Student: One residue catches my eye on this target, a HicB family protein: a phenylalanine in a strand, which the starting binder reaches from its fourth helix. Here are the two sequences.
Target: MRDTAAVIHRNGQGSPDYVIVLTFEFSQESNQWVGLCLELGTSTFGDTLEQTRLELQEAVELQLNEVERLGYIEDYLAENHVRAVPIDAVTTSGFAVAGDIR
Starting binder, an 84-residue minibinder: MSEKDRENLIAIRDLLYNYVVLGKPISIEGLEEAVSRLDAMPPKFKPPDELVHGTLDEKIDENDELTRKFGKYALKSVIYHLRQ

In silico complex, binder last:
Amino acid sequence: MRDTAAVIHRNGQGSPDYVIVLTFEFSQESNQWVGLCLELGTSTFGDTLEQTRLELQEAVELQLNEVERLGYIEDYLAENHVRAVPIDAVTTSGFAVAGDIR
Amino acid sequence: MSEKDRENLIAIRDLLYNYVVLGKPISIEGLEEAVSRLDAMPPKFKPPDELVHGTLDEKIDENDELTRKFGKYALKSVIYHLRQ
């Protein structure tokens, strides 16, 4: 099962905020759910689909924040073919969406 | 995945398990070995480097909760790869 996940980057330093769109894949193996982020290689598992989805989202957030802290987020996103959409551009186009852009 | 890749994952799993589950500190020697093992593996057979580095990076360890979250997700990713 594949879902689209939107991850919002907010920068309090005056740089534009943006959103990135990722692909989460979930499968059931034995008595557990496995979650993968296809673009970033992040993986986890849990007892339920909902738990596994929440953990995958948190793991991806931690991963991306660490890349940003280390100073190579733009190159990282480009190398993994991850598209960033400026939130100002979305707000200029009408509705602002937080958390889920498809 | 090679037998060497599996040996590297097992060593990283044991380090992370001791830290995350057993509450044991990670030694400097353990950190250096884990980084070396991680660097020797192809990306498709290992957890994202940043989850493991976030566990091992002394620059962020003043926030024990954050470091343990990195460790939790790194450990689960290693377990996932060992099951493949």
């Amino acid at each position: 099962m594949r879902d689209t996940a939107a991850v919002i980057h907010r920068n309090g330093q005056g740089s534009p905020d943006y959103v990135i769109v990722l692909t989460f894949e979930f499968s059931q193996e034995s008595n557990q759910w496995v979650g993968l982020c296809l673009e970033l290689g992040t993986s986890t598992f849990g007892d339920t689909l909902e738990q596994t989805r929440l953990e995958l989202q948190e793991a991806v957030e931690l991963q991306l924040n660490e890349v940003e802290r280390l100073g190579y987020i733009e190159d990282y996103l480009a190398e993994n073919h991850v598209r960033a959409v400026p939130i100002d551009a979305v707000t200029t186009s009408g509705f602002a969406v937080a958390g889920d852009i498809r | 995945m090679s037998e060497k890749d599996r040996e590297n994952l097992i060593a990283i799993r044991d380090l992370l398990y001791n830290y995350v589950v057993l509450g044991k500190p990670i030694s400097i020697e353990g950190l250096e070995e884990a980084v070396s093992r991680l660097d020797a593996m192809p990306p498709k057979f290992k957890p994202p480097d940043e989850l493991v580095h976030g566990t091992l990076d002394e620059k962020i360890d003043e926030n024990d909760e954050l470091t343990r979250k990195f460790g939790k997700y790194a450990l689960k990713s290693v377990i996932y790869h060992l099951r493949q």
The phenylalanine is the target's Phe45. What holds the binder there?

Tutor: Mostly the binder's Lys76, which lies against Phe45, hydrogen-bonds to its backbone and pairs its positive charge with the target's Glu55. Further along helix 4, Tyr80 covers Val34, Leu36 and Ser43, while Tyr73 and Phe70 meet the target's helices around Leu62. Helix 3 adds Pro48, Glu50 and Leu51. All of this is computed, structures and outcomes alike: no one has measured affinity here, so every statement about binding is a prediction.

Student: The first trial makes four changes: proline 48 to glutamine, leucine 51 to serine, serine 77 to alanine and tyrosine 80 to methionine. How does it fare?

Tutor: It is predicted to bind much worse than the starting design, which stays the current lead. Before the changes, Pro48 touches Gly41, Thr42 and Gln63, Leu51 touches Gln63, Ser77 hydrogen-bonds to Ser43, and Tyr80 covers its strand patch. The changed design has no dependable predicted pose, so its new contacts can't be read. Losing nonpolar and aromatic surface may contribute, but the four effects can't be separated.

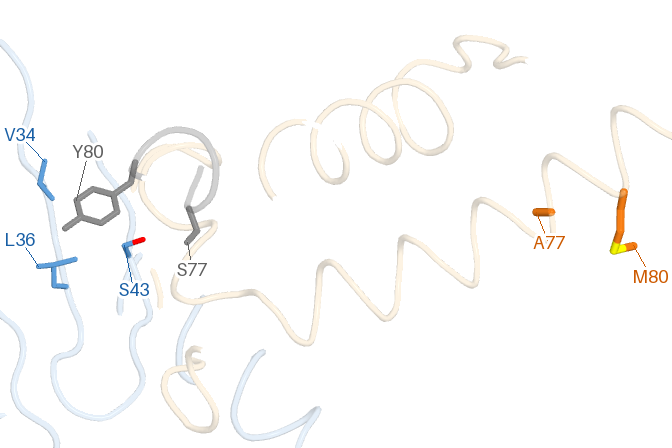
Tyrosine 80 to methionine and serine 77 to alanine, modelled on the earlier pose near the target's Val34, Leu36 and Ser43, with old side chains gray, new ones orange and target residues blue. Dashes in these pictures mark polar contacts in a single prediction; some don't hold up in repeat predictions, and the text doesn't count them.

Student: Next, a single change in helix 3: leucine 51 to lysine.

Tutor: Computed binding goes down sharply, and the current lead stands. Leu51 rests against the target's Gln63. With lysine there, the model no longer settles on a reliable pose. A likely reason is that a charged chain replaces a nonpolar one, and since nothing else changes, the loss belongs to this position.

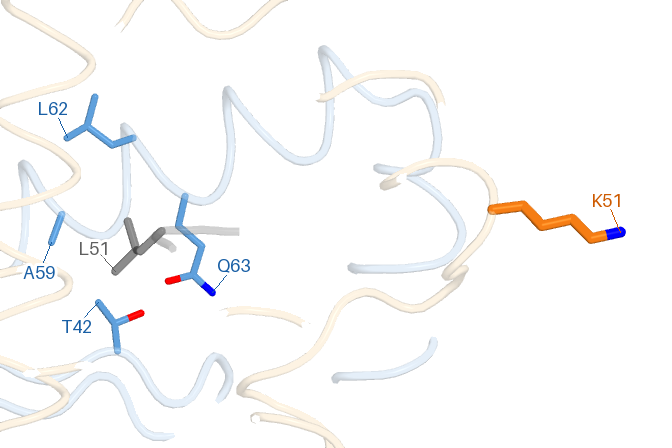
Leucine 51 to lysine, modelled on the earlier pose, with the target's Thr42, Ala59, Leu62 and Gln63.

Student: Also in helix 3, glutamate 50 to leucine. Glu50 sits close to the target's Glu66, so is that a clash of charges?

Tutor: The change is predicted to weaken binding plainly, so the lead is unchanged. Glu50 touches Glu66, Val67 and Tyr72, and hydrogen-bonds to Tyr72. Leu50 keeps only Val67. Removing the like charge evidently isn't enough by itself; my inference is that leucine gives up a polar contact without covering enough surface in return.

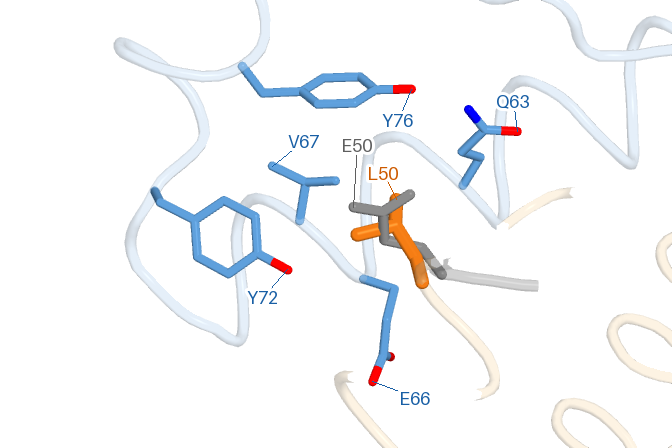
Glutamate 50 to leucine, with the target's Gln63, Glu66, Val67, Tyr72 and Tyr76.

Student: Then four together: isoleucine 60 to phenylalanine in helix 3, and leucine 66 to glutamine, lysine 69 to serine and arginine 83 to glutamate in helix 4.

Tutor: The set is predicted to be badly damaging and isn't carried forward. Lys69 forms a salt bridge with the target's Glu58, and Arg83 hydrogen-bonds to Gln32. Leu66 only grazes Leu62, and Ile60 has no steady contact. The new pose is too uncertain to read. Serine can't replace lysine's charge, which may matter beside Glu58, but no one change can be blamed.

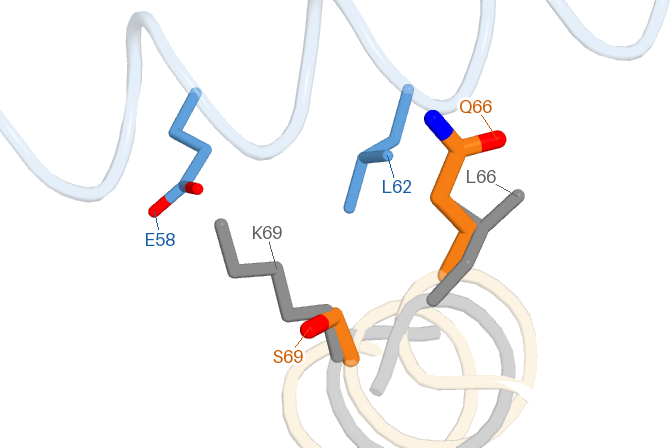
Lysine 69 to serine and leucine 66 to glutamine, modelled on the earlier pose, with the target's Glu58 and Leu62.

Student: Another four: proline 48 to glutamine, leucine 51 to valine, lysine 59 to aspartate and lysine 76 to glutamate.

Tutor: Much weaker binding is predicted, and the lead holds. Lys76 is the residue at Phe45, paired with Glu55; Pro48 and Leu51 both touch Gln63, and Lys59 has no steady target contact. Again no trustworthy pose emerges. Glutamate would set a negative charge near Glu55, a plausible part of the problem, though the other changes may share it.

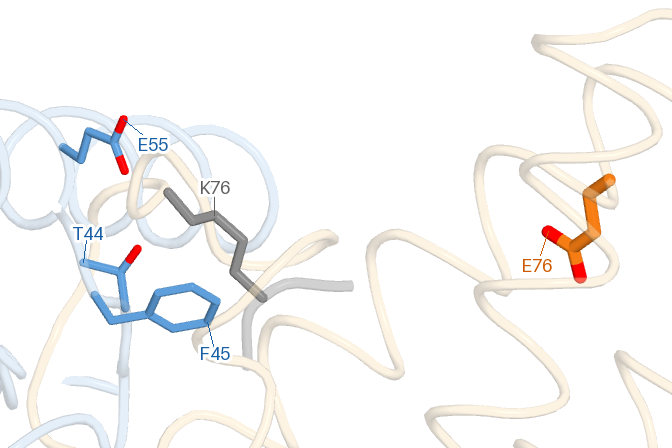
Lysine 76 to glutamate, modelled on the earlier pose, with the target's Thr44, Phe45 and Glu55.

Student: Now glutamate 50 to leucine returns, paired with phenylalanine 70 to methionine in helix 4.

Tutor: The pair is predicted to bind worse than the current lead, by a clear margin. Leu50 this time meets Gln63, Val67 and Tyr76, but Glu50's hydrogen bond to Tyr72 is gone. Met70 keeps Phe70's contacts with Leu62 and Glu66. Nearby, Pro47 takes over Gly41 and Thr42 from Pro48, whose contact with Gln63 disappears. Leucine at 50 already looked unfavorable alone; what methionine adds can't be told.

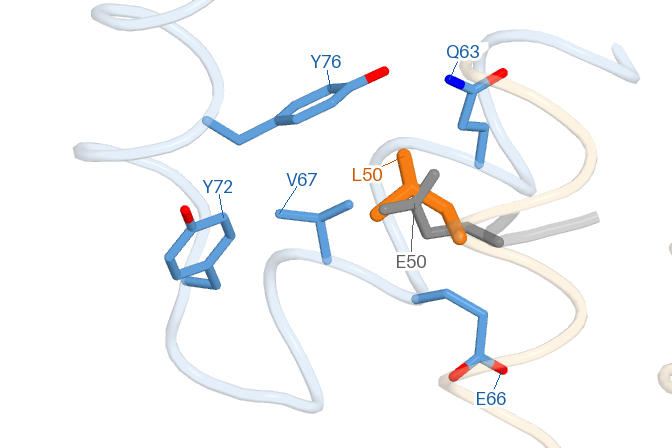
Glutamate 50 to leucine in the paired design, with the target's Gln63, Glu66, Val67, Tyr72 and Tyr76.

Student: Same position, different side chain: glutamate 50 to phenylalanine, alone.

Tutor: This is predicted to strengthen binding, and the design becomes the current lead. Phe50 gives up Glu66 and the Tyr72 hydrogen bond, keeps Val67, and gains Leu70 and Tyr76. Leucine lost that hydrogen bond too, so the difference probably lies in phenylalanine's larger aromatic surface. Pro48 loses Gln63 along the way.

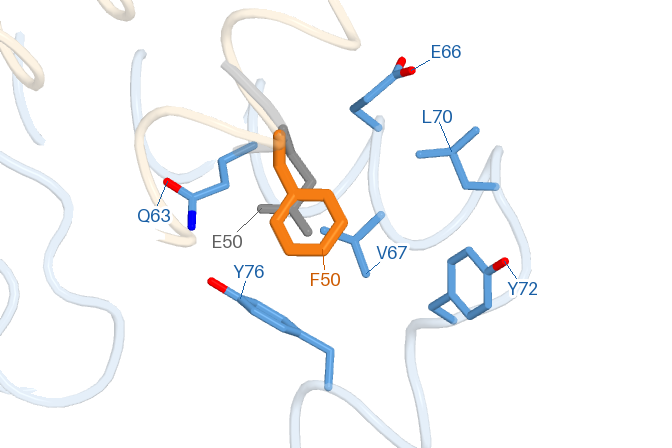
Glutamate 50 to phenylalanine, with the target's Gln63, Glu66, Val67, Leu70, Tyr72 and Tyr76.

Student: With Phe50 in place, the next trial goes to helix 2: alanine 40 to glycine. That residue has no steady target contact, does it?

Tutor: None, before or after, yet computed binding falls a long way and the lead stays. The pose shifts: Phe50 loses Val67, Leu70 and Tyr76, while Lys69 gains Leu62 and Ser77 gains a hydrogen bond to Ser43. Glycine tends to loosen helices, so an indirect effect through the binder's own shape is a reasonable inference.

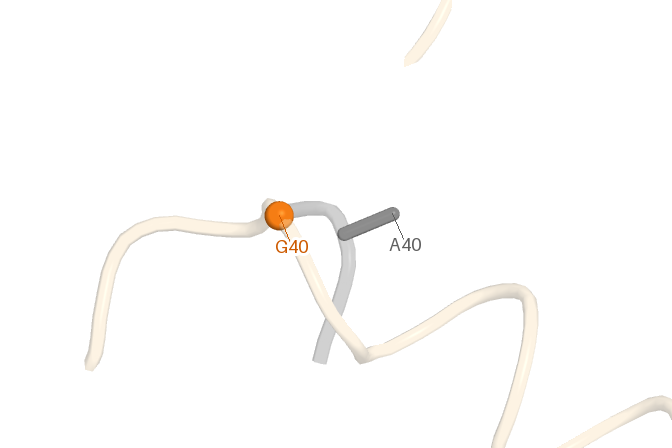
Alanine 40 to glycine, with the old binder laid onto the new pose and no target residue near enough to draw.

Student: Two changes next: histidine 53 to tyrosine in helix 3 and lysine 76 to glycine in helix 4.

Tutor: A severe drop is predicted, leaving the Phe50 design ahead. His53 only brushes Glu66 and Leu70. Lys76 does more, touching Thr44 and Phe45, hydrogen-bonding to Phe45's backbone and pairing with Glu55. Glycine has no side chain to do any of that, which may weigh heavily, but the pose is unclear and tyrosine 53 isn't tested separately.

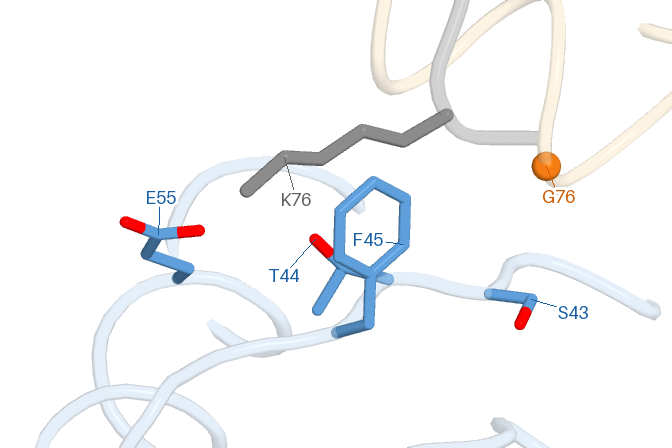
Lysine 76 to glycine, with the target's Ser43, Thr44, Phe45 and Glu55.

Student: Lysine 76 to histidine, together with tyrosine 80 to leucine?

Tutor: Predicted to bind far worse, so neither is kept. These neighbors in helix 4 serve the strands: Lys76 at Phe45, Tyr80 over Val34, Leu36 and Ser43. Histidine is shorter than lysine and leucine lacks tyrosine's ring, so both may cover less. Without a confident pose, the shares of blame stay unknown.

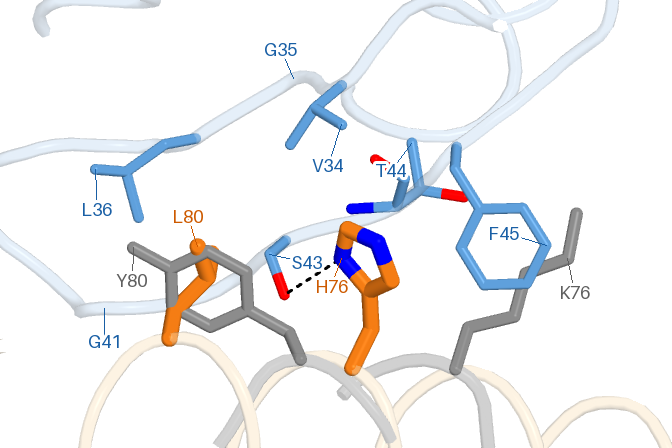
Lysine 76 to histidine and tyrosine 80 to leucine, with the target's Val34, Gly35, Leu36, Gly41, Ser43, Thr44 and Phe45.

Student: Four more: leucine 51 to methionine, aspartate 57 to asparagine, tyrosine 73 to phenylalanine and lysine 76 to phenylalanine.

Tutor: Together they are predicted to be very damaging, and the lead remains. Asp57 lies near Glu66 but bridges to Arg69; Tyr73 touches Glu55, Glu58, Ala59 and Leu62 and hydrogen-bonds to Glu58. Phenylalanine 73 lacks the hydroxyl, and phenylalanine 76 lacks the charge that pairs with Glu55. Those polar losses may count, but the pose is unresolved and the changes are entangled.

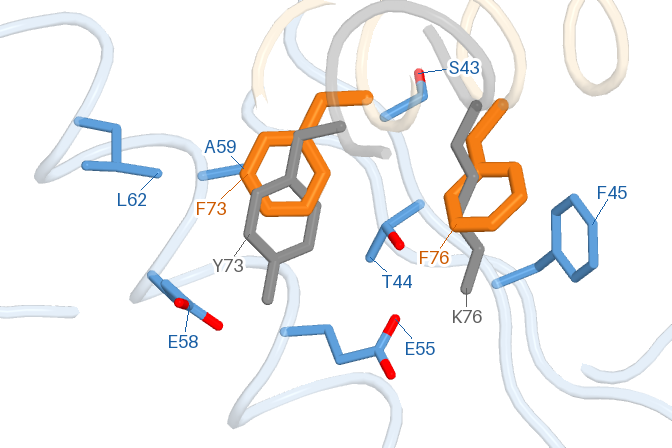
Tyrosine 73 to phenylalanine and lysine 76 to phenylalanine, with the target's Ser43, Thr44, Phe45, Glu55, Glu58, Ala59 and Leu62.

Student: Next come proline 43 to arginine, in a loop, and histidine 81 to asparagine, in helix 4.

Tutor: Computed binding goes down steeply and the lead is kept. Pro43 has no steady contact, while Arg43 gains a hydrogen bond to the target's Asn80. His81 is only marginally near Gly41, and Asn81 has no steady contact. An added hydrogen bond alongside a large loss is a useful warning: the contacts don't explain this result.

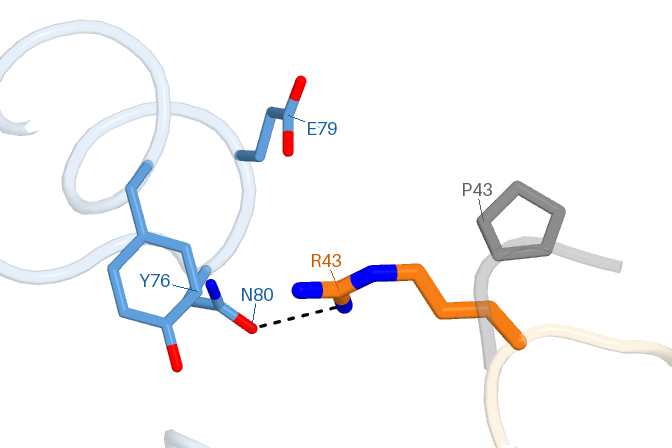
Proline 43 to arginine, with the target's Tyr76, Glu79 and Asn80.

Student: A single change at the start of helix 3: proline 47 to tyrosine.

Tutor: It is predicted to weaken binding greatly, so Pro47 stays. Tyrosine holds Gly41 and adds Thr42, but Phe50 loses Leu70 and Leu51 loses Gln63. The bulkier side chain may be displacing its helix neighbors.

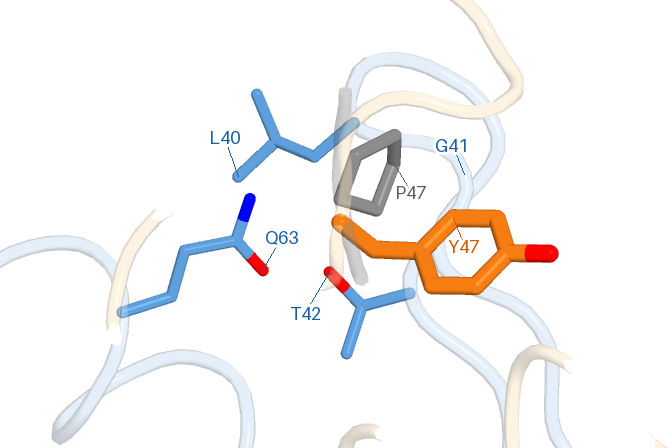
Proline 47 to tyrosine, with the target's Leu40, Gly41, Thr42 and Gln63.

Student: Then phenylalanine 50 to leucine, leucine 51 to isoleucine, phenylalanine 70 to histidine and arginine 83 to tyrosine.

Tutor: Much poorer binding is predicted for this group, and nothing is carried over. Phe50 covers Val67, Leu70 and Tyr76; Phe70 covers Leu62 and Glu66; Leu51 meets Gln63, and Arg83 hydrogen-bonds to Gln32. The replacements have no settled pose. Less nonpolar surface at 50 and 70 is a plausible factor, not an isolated one.

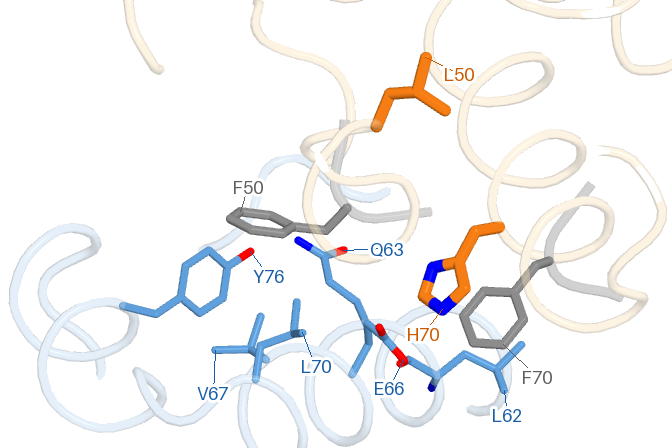
Phenylalanine 50 to leucine and phenylalanine 70 to histidine, with the target's Leu62, Gln63, Glu66, Val67, Leu70 and Tyr76.

Student: Glycine 54 to alanine, alone in helix 3. It adds just one methyl group.

Tutor: Even so, it is predicted to bind worse, plainly though not drastically, and the lead is unchanged. Gly54 sits at the edge of Glu66, and Ala54 makes firmer contact there. Lys69 also gains Leu62, but Phe50 loses Leu70 and Leu51 loses Gln63. The extra bulk may cost more nearby than it earns.

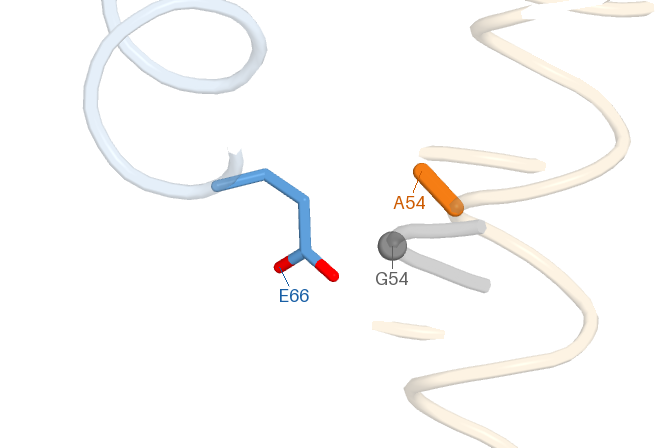
Glycine 54 to alanine, with the target's Glu66.

Student: Proline 43 to lysine comes next, together with histidine 53 to arginine.

Tutor: The pair is predicted to be strongly advantageous and becomes the current lead. Lys43 has no steady contact, while Arg53 turns His53's faint touch on Glu66 into a real one. Its positive charge suits that acidic residue, a likely contributor. Yet two salt bridges vanish, Asp57 to Arg69 and Lys72 to Glu55, and lysine 43's share is unknown.

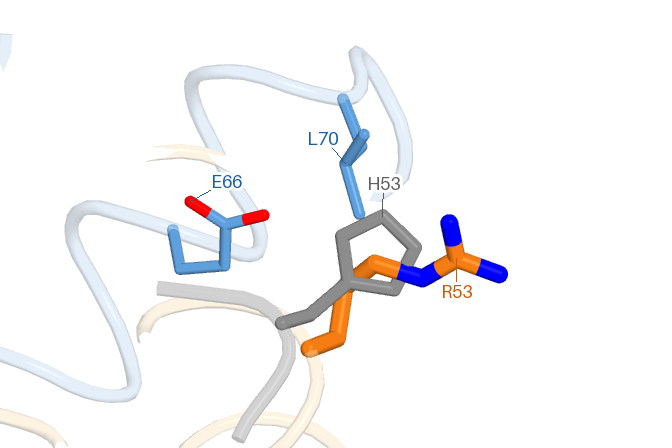
Histidine 53 to arginine, with the target's Glu66 and Leu70.

Student: On that lead, four changes: phenylalanine 45 to tyrosine in a loop, aspartate 49 to tyrosine and isoleucine 60 to lysine in helix 3, and aspartate 64 to glutamate in helix 4. That is the binder's own Phe45, not the target's?

Tutor: Yes, the binder's. The set is predicted to bind better and is carried forward. None of the four has a steady target contact before or after. Elsewhere, Pro47 gains Gly41 and Thr42 and Phe50 gains Gln63, while Phe50 loses Glu66 and Lys76 loses Thr44. Glu58 no longer has Glu66 close by. The contacts don't show which change helps, or why.

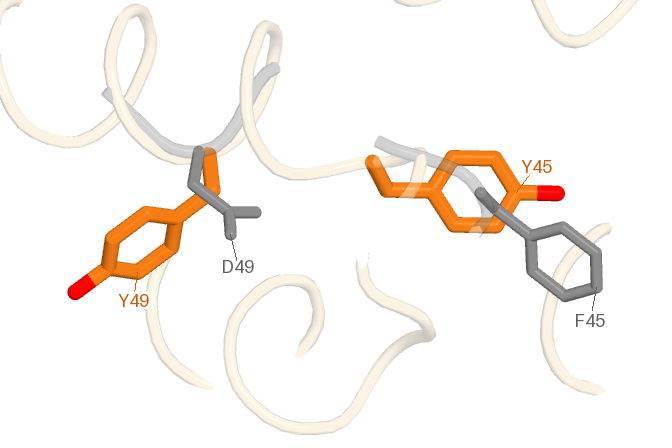
Phenylalanine 45 to tyrosine and aspartate 49 to tyrosine, with the old binder laid onto the new pose and no target residue near enough to draw.

Student: Which design finishes best?

Tutor: This one, predicted to bind far better than the starting design.
Final binder: MSEKDRENLIAIRDLLYNYVVLGKPISIEGLEEAVSRLDAMPKKYKPPYFLVRGTLDEKKDENEELTRKFGKYALKSVIYHLRQ

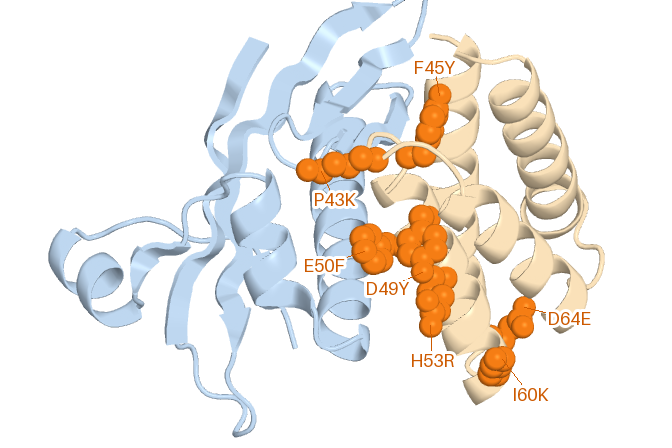
The whole final complex, with the target pale blue, the binder pale orange and the side chains that differ from the start shown as orange spheres.

Student: So what does this target want from a binder?

Tutor: The predictions favor two cooperating helices. In helix 3, position 50 wants a large aromatic: phenylalanine beats glutamate, and leucine falls short of glutamate. Position 51 favors leucine; lysine fails alone, and other replacements fail only in groups. Proline at 47 and glycine at 54 are best left alone, since added bulk there is costly. Arginine at 53 looks promising beside Glu66, though it arrived with lysine 43.

In helix 4, lysine at 76 suits Phe45 and Glu55; glutamate, glycine, histidine and phenylalanine all sit in failed groups, so the case is suggestive, not proven. The same caution covers the aromatics at 70, 73 and 80, Lys69 opposite Glu58, and Arg83 at Gln32. Avoid, too, judging a change by its own contacts: alanine 40 touches nothing on the target, yet glycine there is predicted to be very damaging.